# Antibody substitutions at the surface of ribosomal protein eL18

The target is large ribosomal subunit protein eL18 from Methanopyrus kandleri: MTWAPTGPTNVELRKLIRDLKKAACEYNAPVWRDVAERLSRPRRQRAEVNVGKLDGLARRGVIQEEETVLVPGKVLGDGVITQPLRVAAWRFSRTARMKIEAAGGECLTIRELLEENPEGSYIRIIE

The starting antibody Fv, with its heavy (H:) and light (L:) chains each numbered sequentially: VH: QVQLQESGPGLVKPSETLSLTCTVSGFSEPFEIGHWVRQAPGKGLEWLGVINSVGFTEYNTPFTSRLTISVDTSKNQFSLKLSSVTAADTAVYYCAREKSSYFDHWGQGTLVTVSS VL: EIVLTQSPDFQSVTPKEKVTITCRASQSVIFFLHWYQQKPDQSPKLLIKHAKKLESGIPSRFSGSGSGTDFTLTINSLEAEDAATYYCQQGNRGRSTFGQGTKLEIK

The two are predicted to dock like this:
Amino acid sequence: MTWAPTGPTNVELRKLIRDLKKAACEYNAPVWRDVAERLSRPRRQRAEVNVGKLDGLARRGVIQEEETVLVPGKVLGDGVITQPLRVAAWRFSRTARMKIEAAGGECLTIRELLEENPEGSYIRIIE
Amino acid sequence: QVQLQESGPGLVKPSETLSLTCTVSGFSEPFEIGHWVRQAPGKGLEWLGVINSVGFTEYNTPFTSRLTISVDTSKNQFSLKLSSVTAADTAVYYCAREKSSYFDHWGQGTLVTVSS
Amino acid sequence: EIVLTQSPDFQSVTPKEKVTITCRASQSVIFFLHWYQQKPDQSPKLLIKHAKKLESGIPSRFSGSGSGTDFTLTINSLEAEDAATYYCQQGNRGRSTFGQGTKLEIK
């Protein structure tokens, strides 16, 4: 597992993964190690989640009102979202960002979420 | 680096519409969320409403029938219109930028007086 | 609507003493509670974000604590320039509210 010589090739992603692992230790926050591991996968194996799925999970109560959603990958624009969700991800498609914001939600980078909430409380990972 | 500046008439007649514009400059990243806050002389801060870059708005409940907030992303501006004003609407009006629920940048404020 | 109630409304304080201001929310805001200082004829200035994080450029004598519904702003050694009105603010799903304010005066 750790012997792949390349891992993620994106410098920004490598820096984020390193910072997440440091935060997991510093803040005793296992969520950041989990996110770091999911982001370390090859790009084709990383999460890709449509806004329609996020809306459905929120309507069914899987995503609690106080939680911030974290997608360790890309959020895509297929489907309908009407719930005002806080969503953090590595990437958002343009359509996904527009749909989330039109519902009164918020799009964050994973780095922004780490900076505001280093202790990792009230985070729901969705993939 | 980020600057917000309110502009508009400082005097408005009763029953007319108060209209203000906030111009945002110095962004290294896209403008996302802007707020209007006012402060009557000698009083506390009163939140009026919010707008984001795609035009989603929320208004403080007492103002829902009189307040309209709009955005012009091409000019990096957002605006306030408050209709049917009375002397009670005399206040300093601030625009502010939100980041992660807090207001990190404020305009200098503009006094609007409602008087005949 | 989330109501923020500050205490005290006014406080007259001797320089170099410790000052404590509280903010209570009518329902949990988790850590989305922020503190501002406002001097006469000036815009509010962010002091503390996310309950306890000091904003860049703010003196270390300011600190914040709390989570959920009960929050505290502390000035550990009051300076003359700290005479001002202090506000707490919360943001939730786009909406925001302010506390009524706490005015500090120097004796």

However plausible they look, the structures and binding effects here are all computed, not measured.

## CDR-H3 and the target's strands

Does H:S101R reduce predicted binding to the target? No, it increases it. The serine in CDR-H3 has no stable partner, whereas arginine reaches a salt bridge with target E106. That pairing appears to outweigh both the nearby positive charge of target R86 and a lost hydrogen bond from L:R93 to the backbone of target P84. This design becomes the running best.

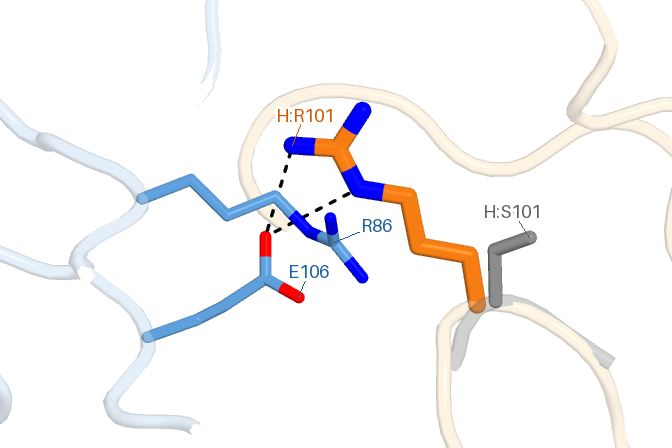
H:S101R beside target R86 and E106, with the old side chain in gray, the new one in orange and target residues in blue. Each close-up shows one of several predicted models, with close polar atoms joined by dashes; the description keeps to bonds found in a majority of the models.

## CDR-L2 and CDR-L1

Suppose someone swaps in L:H50N: is that an upgrade for binding? No, it is predicted to be a large downgrade, so the histidine stays. L:H50 in CDR-L2 rests against target E116, at the end of a helix. With asparagine, the complex cannot be modelled reliably. The smaller amide may fail to replace the ring's packing, but there is no dependable structure to confirm this.

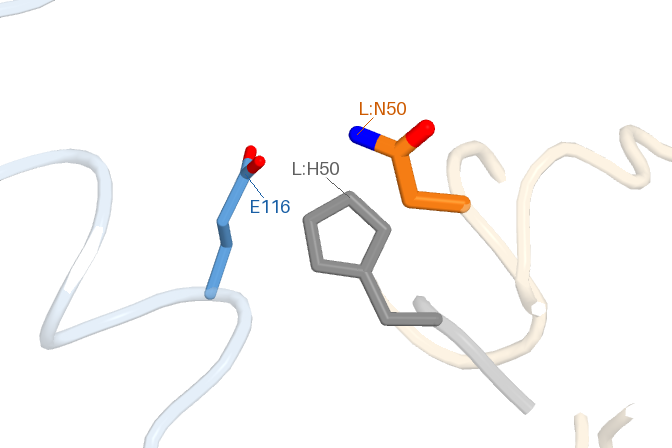
L:H50N beside target E116.

Is it fair to say that the L:K53M variant outperforms the running best? No, predicted binding is on par, and the substitution is not kept. This CDR-L2 lysine hydrogen-bonds to the backbone of target E115 and E116, while methionine simply lies against E116. New packing elsewhere, including H:R101 against target E106, may make up for the missing bonds.

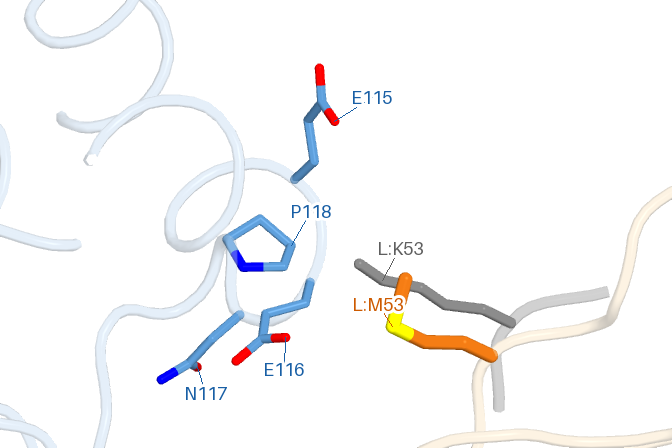
L:K53M with target E115, E116, N117 and P118.

Does L:I30Y hurt or help binding? It hurts badly in the prediction and is dropped. The isoleucine in CDR-L1 touches target loop residues E66 and Y122, but tyrosine keeps only E66. Although some packing appears elsewhere, L:F31 loses target N117, L:K52 loses its salt bridge to target E119, and L:K53 loses its bond to target E115. The bulky ring seems to unsettle its light-chain neighbors.

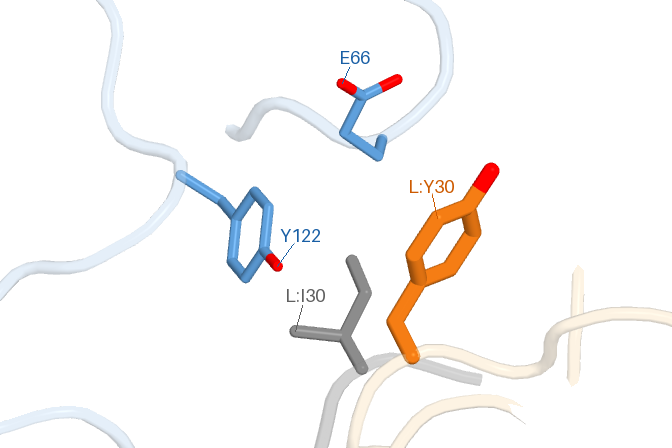
L:I30Y with target E66 and Y122.

## Heavy-chain loops and CDR-L2 along the target's helices

How should the variant with H:F56V and L:K53Y rank against the running best? Far below it in predicted binding, so neither substitution carries forward. In CDR-H2, phenylalanine covers target A103 and G104, while valine meets A102 and G104. L:Y53 gives up the lysine's backbone hydrogen bonds and leans on target P118. Losing a ring at one site, adding one at the other, or both could be responsible.

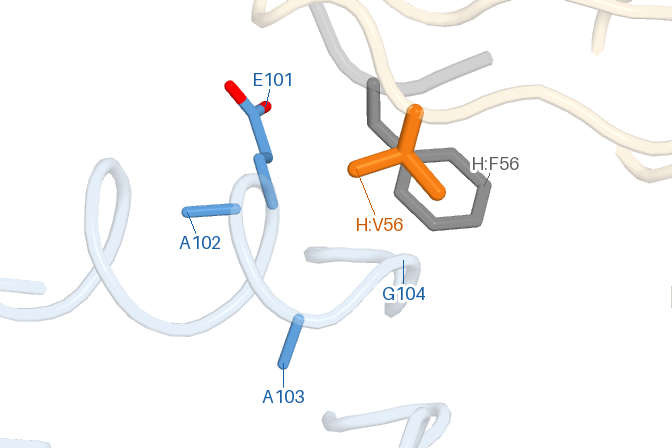
H:F56V with target E101, A102, A103 and G104.

Would H:S100Y count as an affinity-maturing change? No, it sharply erodes predicted affinity, and the serine stays. This small CDR-H3 residue hydrogen-bonds to target E116, whereas the tyrosine variant yields no trustworthy bound structure. Both side chains carry a hydroxyl, but tyrosine holds it much farther from the backbone, so a poor fit is a reasonable guess.

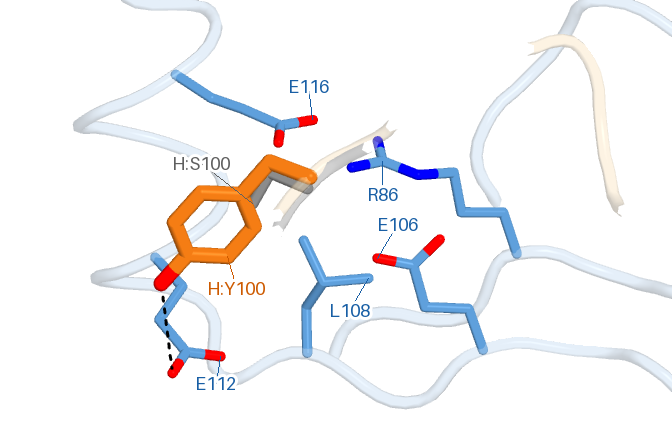
H:S100Y among target R86, E106, L108, E112 and E116.

Does pairing H:F56W with L:K53R reduce binding? No, predicted binding rises slightly, and both join the running best. Tryptophan gives up target A103 but stays on G104, where the lack of a side chain can let a flat ring approach the backbone. Arginine retains the backbone hydrogen bond to target E115, loses the one to E116, and packs against both. Because the substitutions arrive together, neither can claim the gain alone.

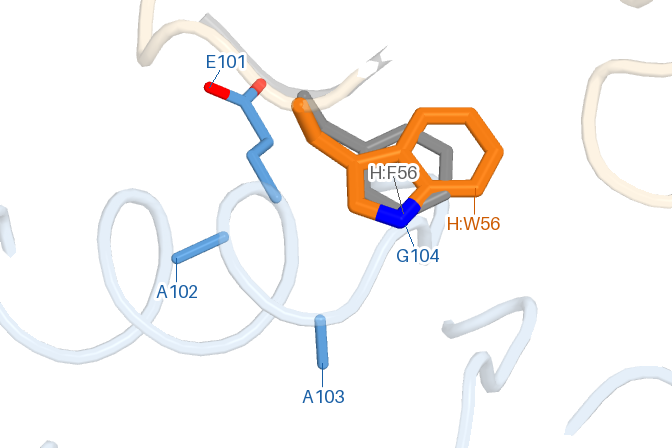
H:F56W with target residues E101 through G104.

## CDR-L1 and the target's loops

Suppose L:I30L goes in: is that an upgrade? No, predicted binding is more of a wash, and isoleucine remains. Leucine touches the same target residues, E66 and Y122. Set beside the tyrosine result, this suggests that the position accepts a medium-sized aliphatic side chain with either branching pattern.

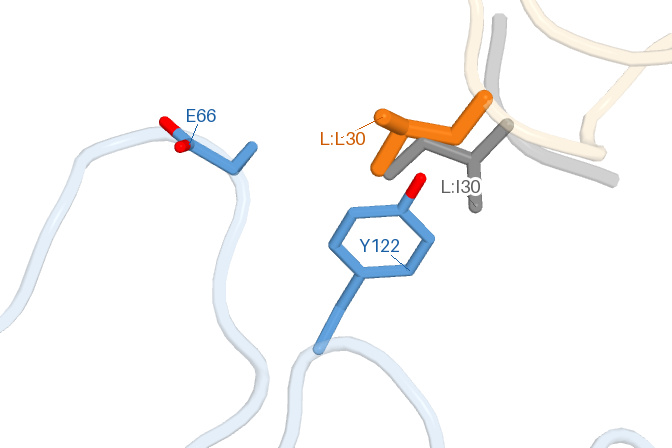
L:I30L with target E66 and Y122.

Can we say that the L:F31Y variant outperforms the running best? Yes, by a slight margin in predicted binding, and it becomes the new running best. Phenylalanine already sits against target E116 and N117. Tyrosine preserves that packing and adds hydrogen bonds to both, so its hydroxyl probably makes better use of this polar patch.

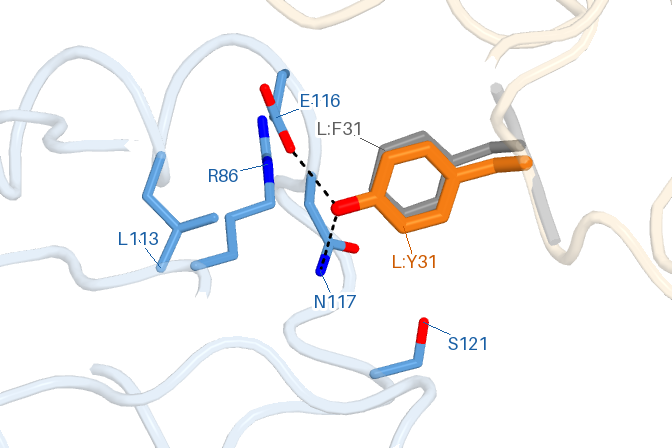
L:F31Y among target R86, L113, E116, N117 and S121.

## CDR-H3 and CDR-H1

Does H:R101K help or hurt? It hurts predicted binding, so arginine stays. Both residues form a salt bridge with target E106 near target R86, so charge alone does not explain the difference. Arginine's broad guanidinium group may hold the interface in a better position: with lysine, L:Y31 gains a contact, but H:V54, L:R53 and L:R93 each lose some packing.

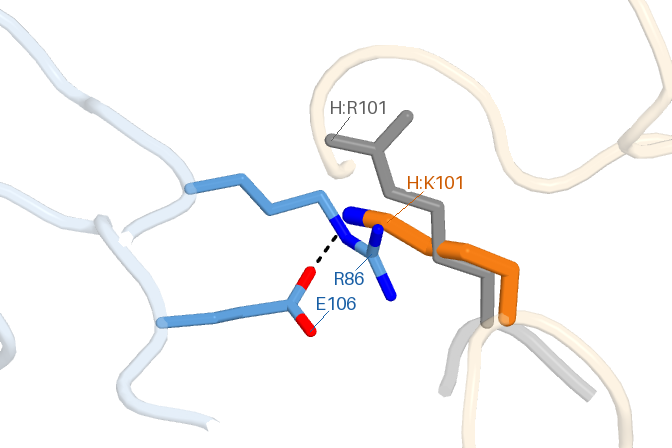
H:R101K beside target R86 and E106.

Where does a design with H:E32K and H:S100T rank against the running best? Slightly below it in predicted binding, and both are set aside. In CDR-H1, a glutamate with no lasting contact becomes a lysine near the like-charged target R97. Threonine loses the serine's hydrogen bond to target E116 and only grazes R86, L108 and E116. Either substitution could carry the cost, even though L:R53 picks up a salt bridge to target E119 while losing its backbone bond.

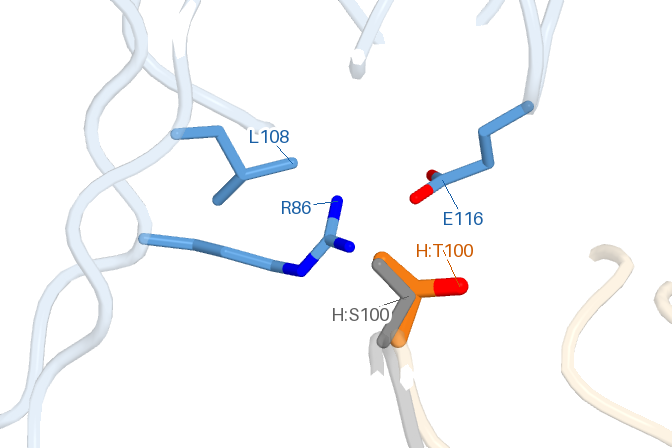
H:S100T with target R86, L108 and E116.

## CDR-H2, CDR-L2 and CDR-L3

Would H:W56N mature affinity? No, it erodes predicted affinity, and tryptophan is retained. Asparagine trades the ring's contact with target G104 for a hydrogen bond to the backbone of A102, while L:R93 slips off target P84. Broad packing appears to be worth more here than an added polar bond.

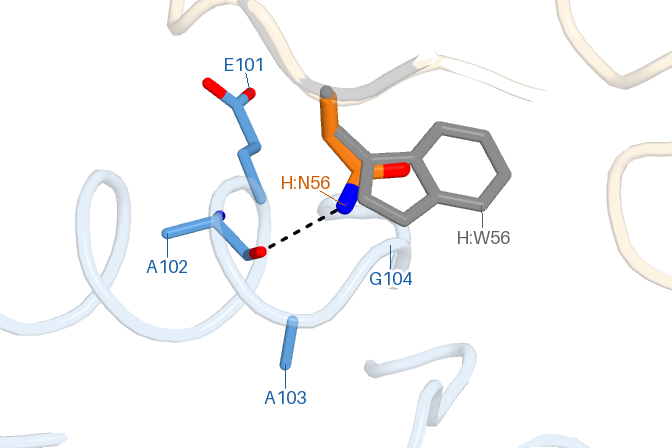
H:W56N with target residues E101 through G104.

Do H:W56Y and L:K52I together reduce binding? No, predicted binding holds, though without a gain the running best is unchanged. Tyrosine keeps a ring on target G104 and also reaches A103. Isoleucine removes the CDR-L2 salt bridge to target E119 and finds no steady partner. That bridge may be dispensable, or its loss may be offset by the tyrosine or by new hydrogen bonds from L:R93 to the backbone of target E65 and P84.

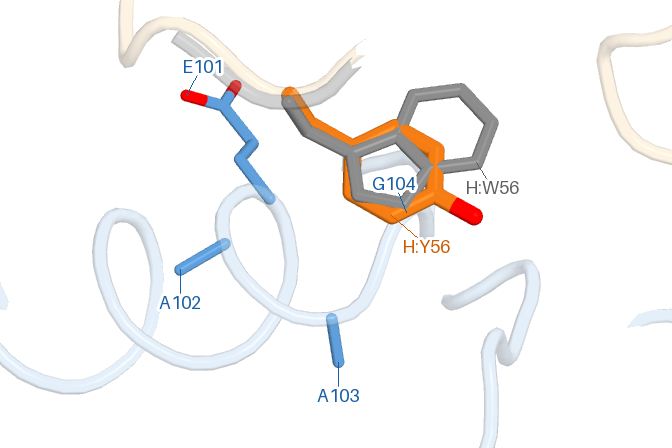
H:W56Y with target residues E101 through G104.

Suppose someone swaps in L:R93W: does binding get an upgrade? No, the prediction is about level, and arginine stays. In CDR-L3, arginine lies against target E65 and P84, while tryptophan covers P84, L85 and R86. One patch of packing seems to stand in for another.

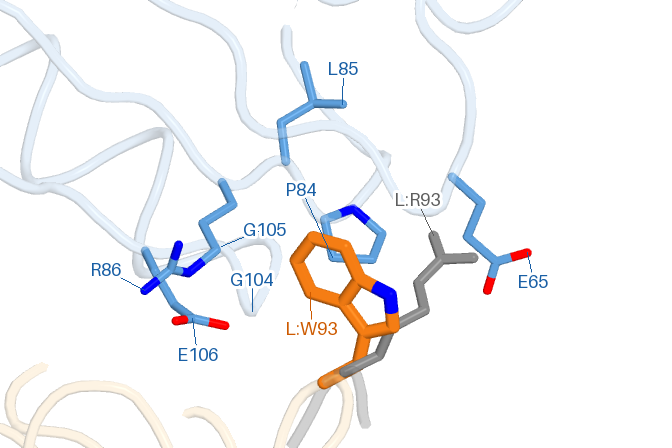
L:R93W with nearby target residues, including E65, P84, L85 and R86.

## The whole interface

The best design carries H:S101R, H:F56W, L:K53R and L:F31Y. Its interface is modelled with confidence, and it ranks far above the start in predicted binding.

Its sequence is: VH: QVQLQESGPGLVKPSETLSLTCTVSGFSEPFEIGHWVRQAPGKGLEWLGVINSVGWTEYNTPFTSRLTISVDTSKNQFSLKLSSVTAADTAVYYCAREKSRYFDHWGQGTLVTVSS VL: EIVLTQSPDFQSVTPKEKVTITCRASQSVIYFLHWYQQKPDQSPKLLIKHAKRLESGIPSRFSGSGSGTDFTLTINSLEAEDAATYYCQQGNRGRSTFGQGTKLEIK

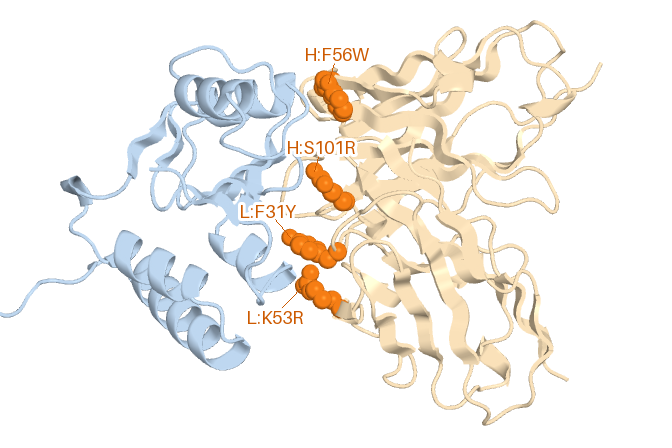
The final complex, with the target in pale blue, the binder in pale orange and side chains that differ from the start as orange spheres.

Against this largely acidic site, the predictions favor arginine at H:101 to pair with target E106, ahead of lysine or serine. Around target E116 and N117, they favor a small hydrogen-bonding serine at H:100, histidine at L:50 and, slightly, tyrosine over phenylalanine at L:31. They also prefer an aromatic ring at H:56 over target G104, and isoleucine or leucine at L:30 beside target Y122.

There is more freedom at L:93, where arginine and tryptophan fare alike, and at L:53, where long, flexible side chains are tolerated. The predictions argue against tyrosine at H:100 or L:30, and against trading the rings at L:50 or H:56 for asparagine.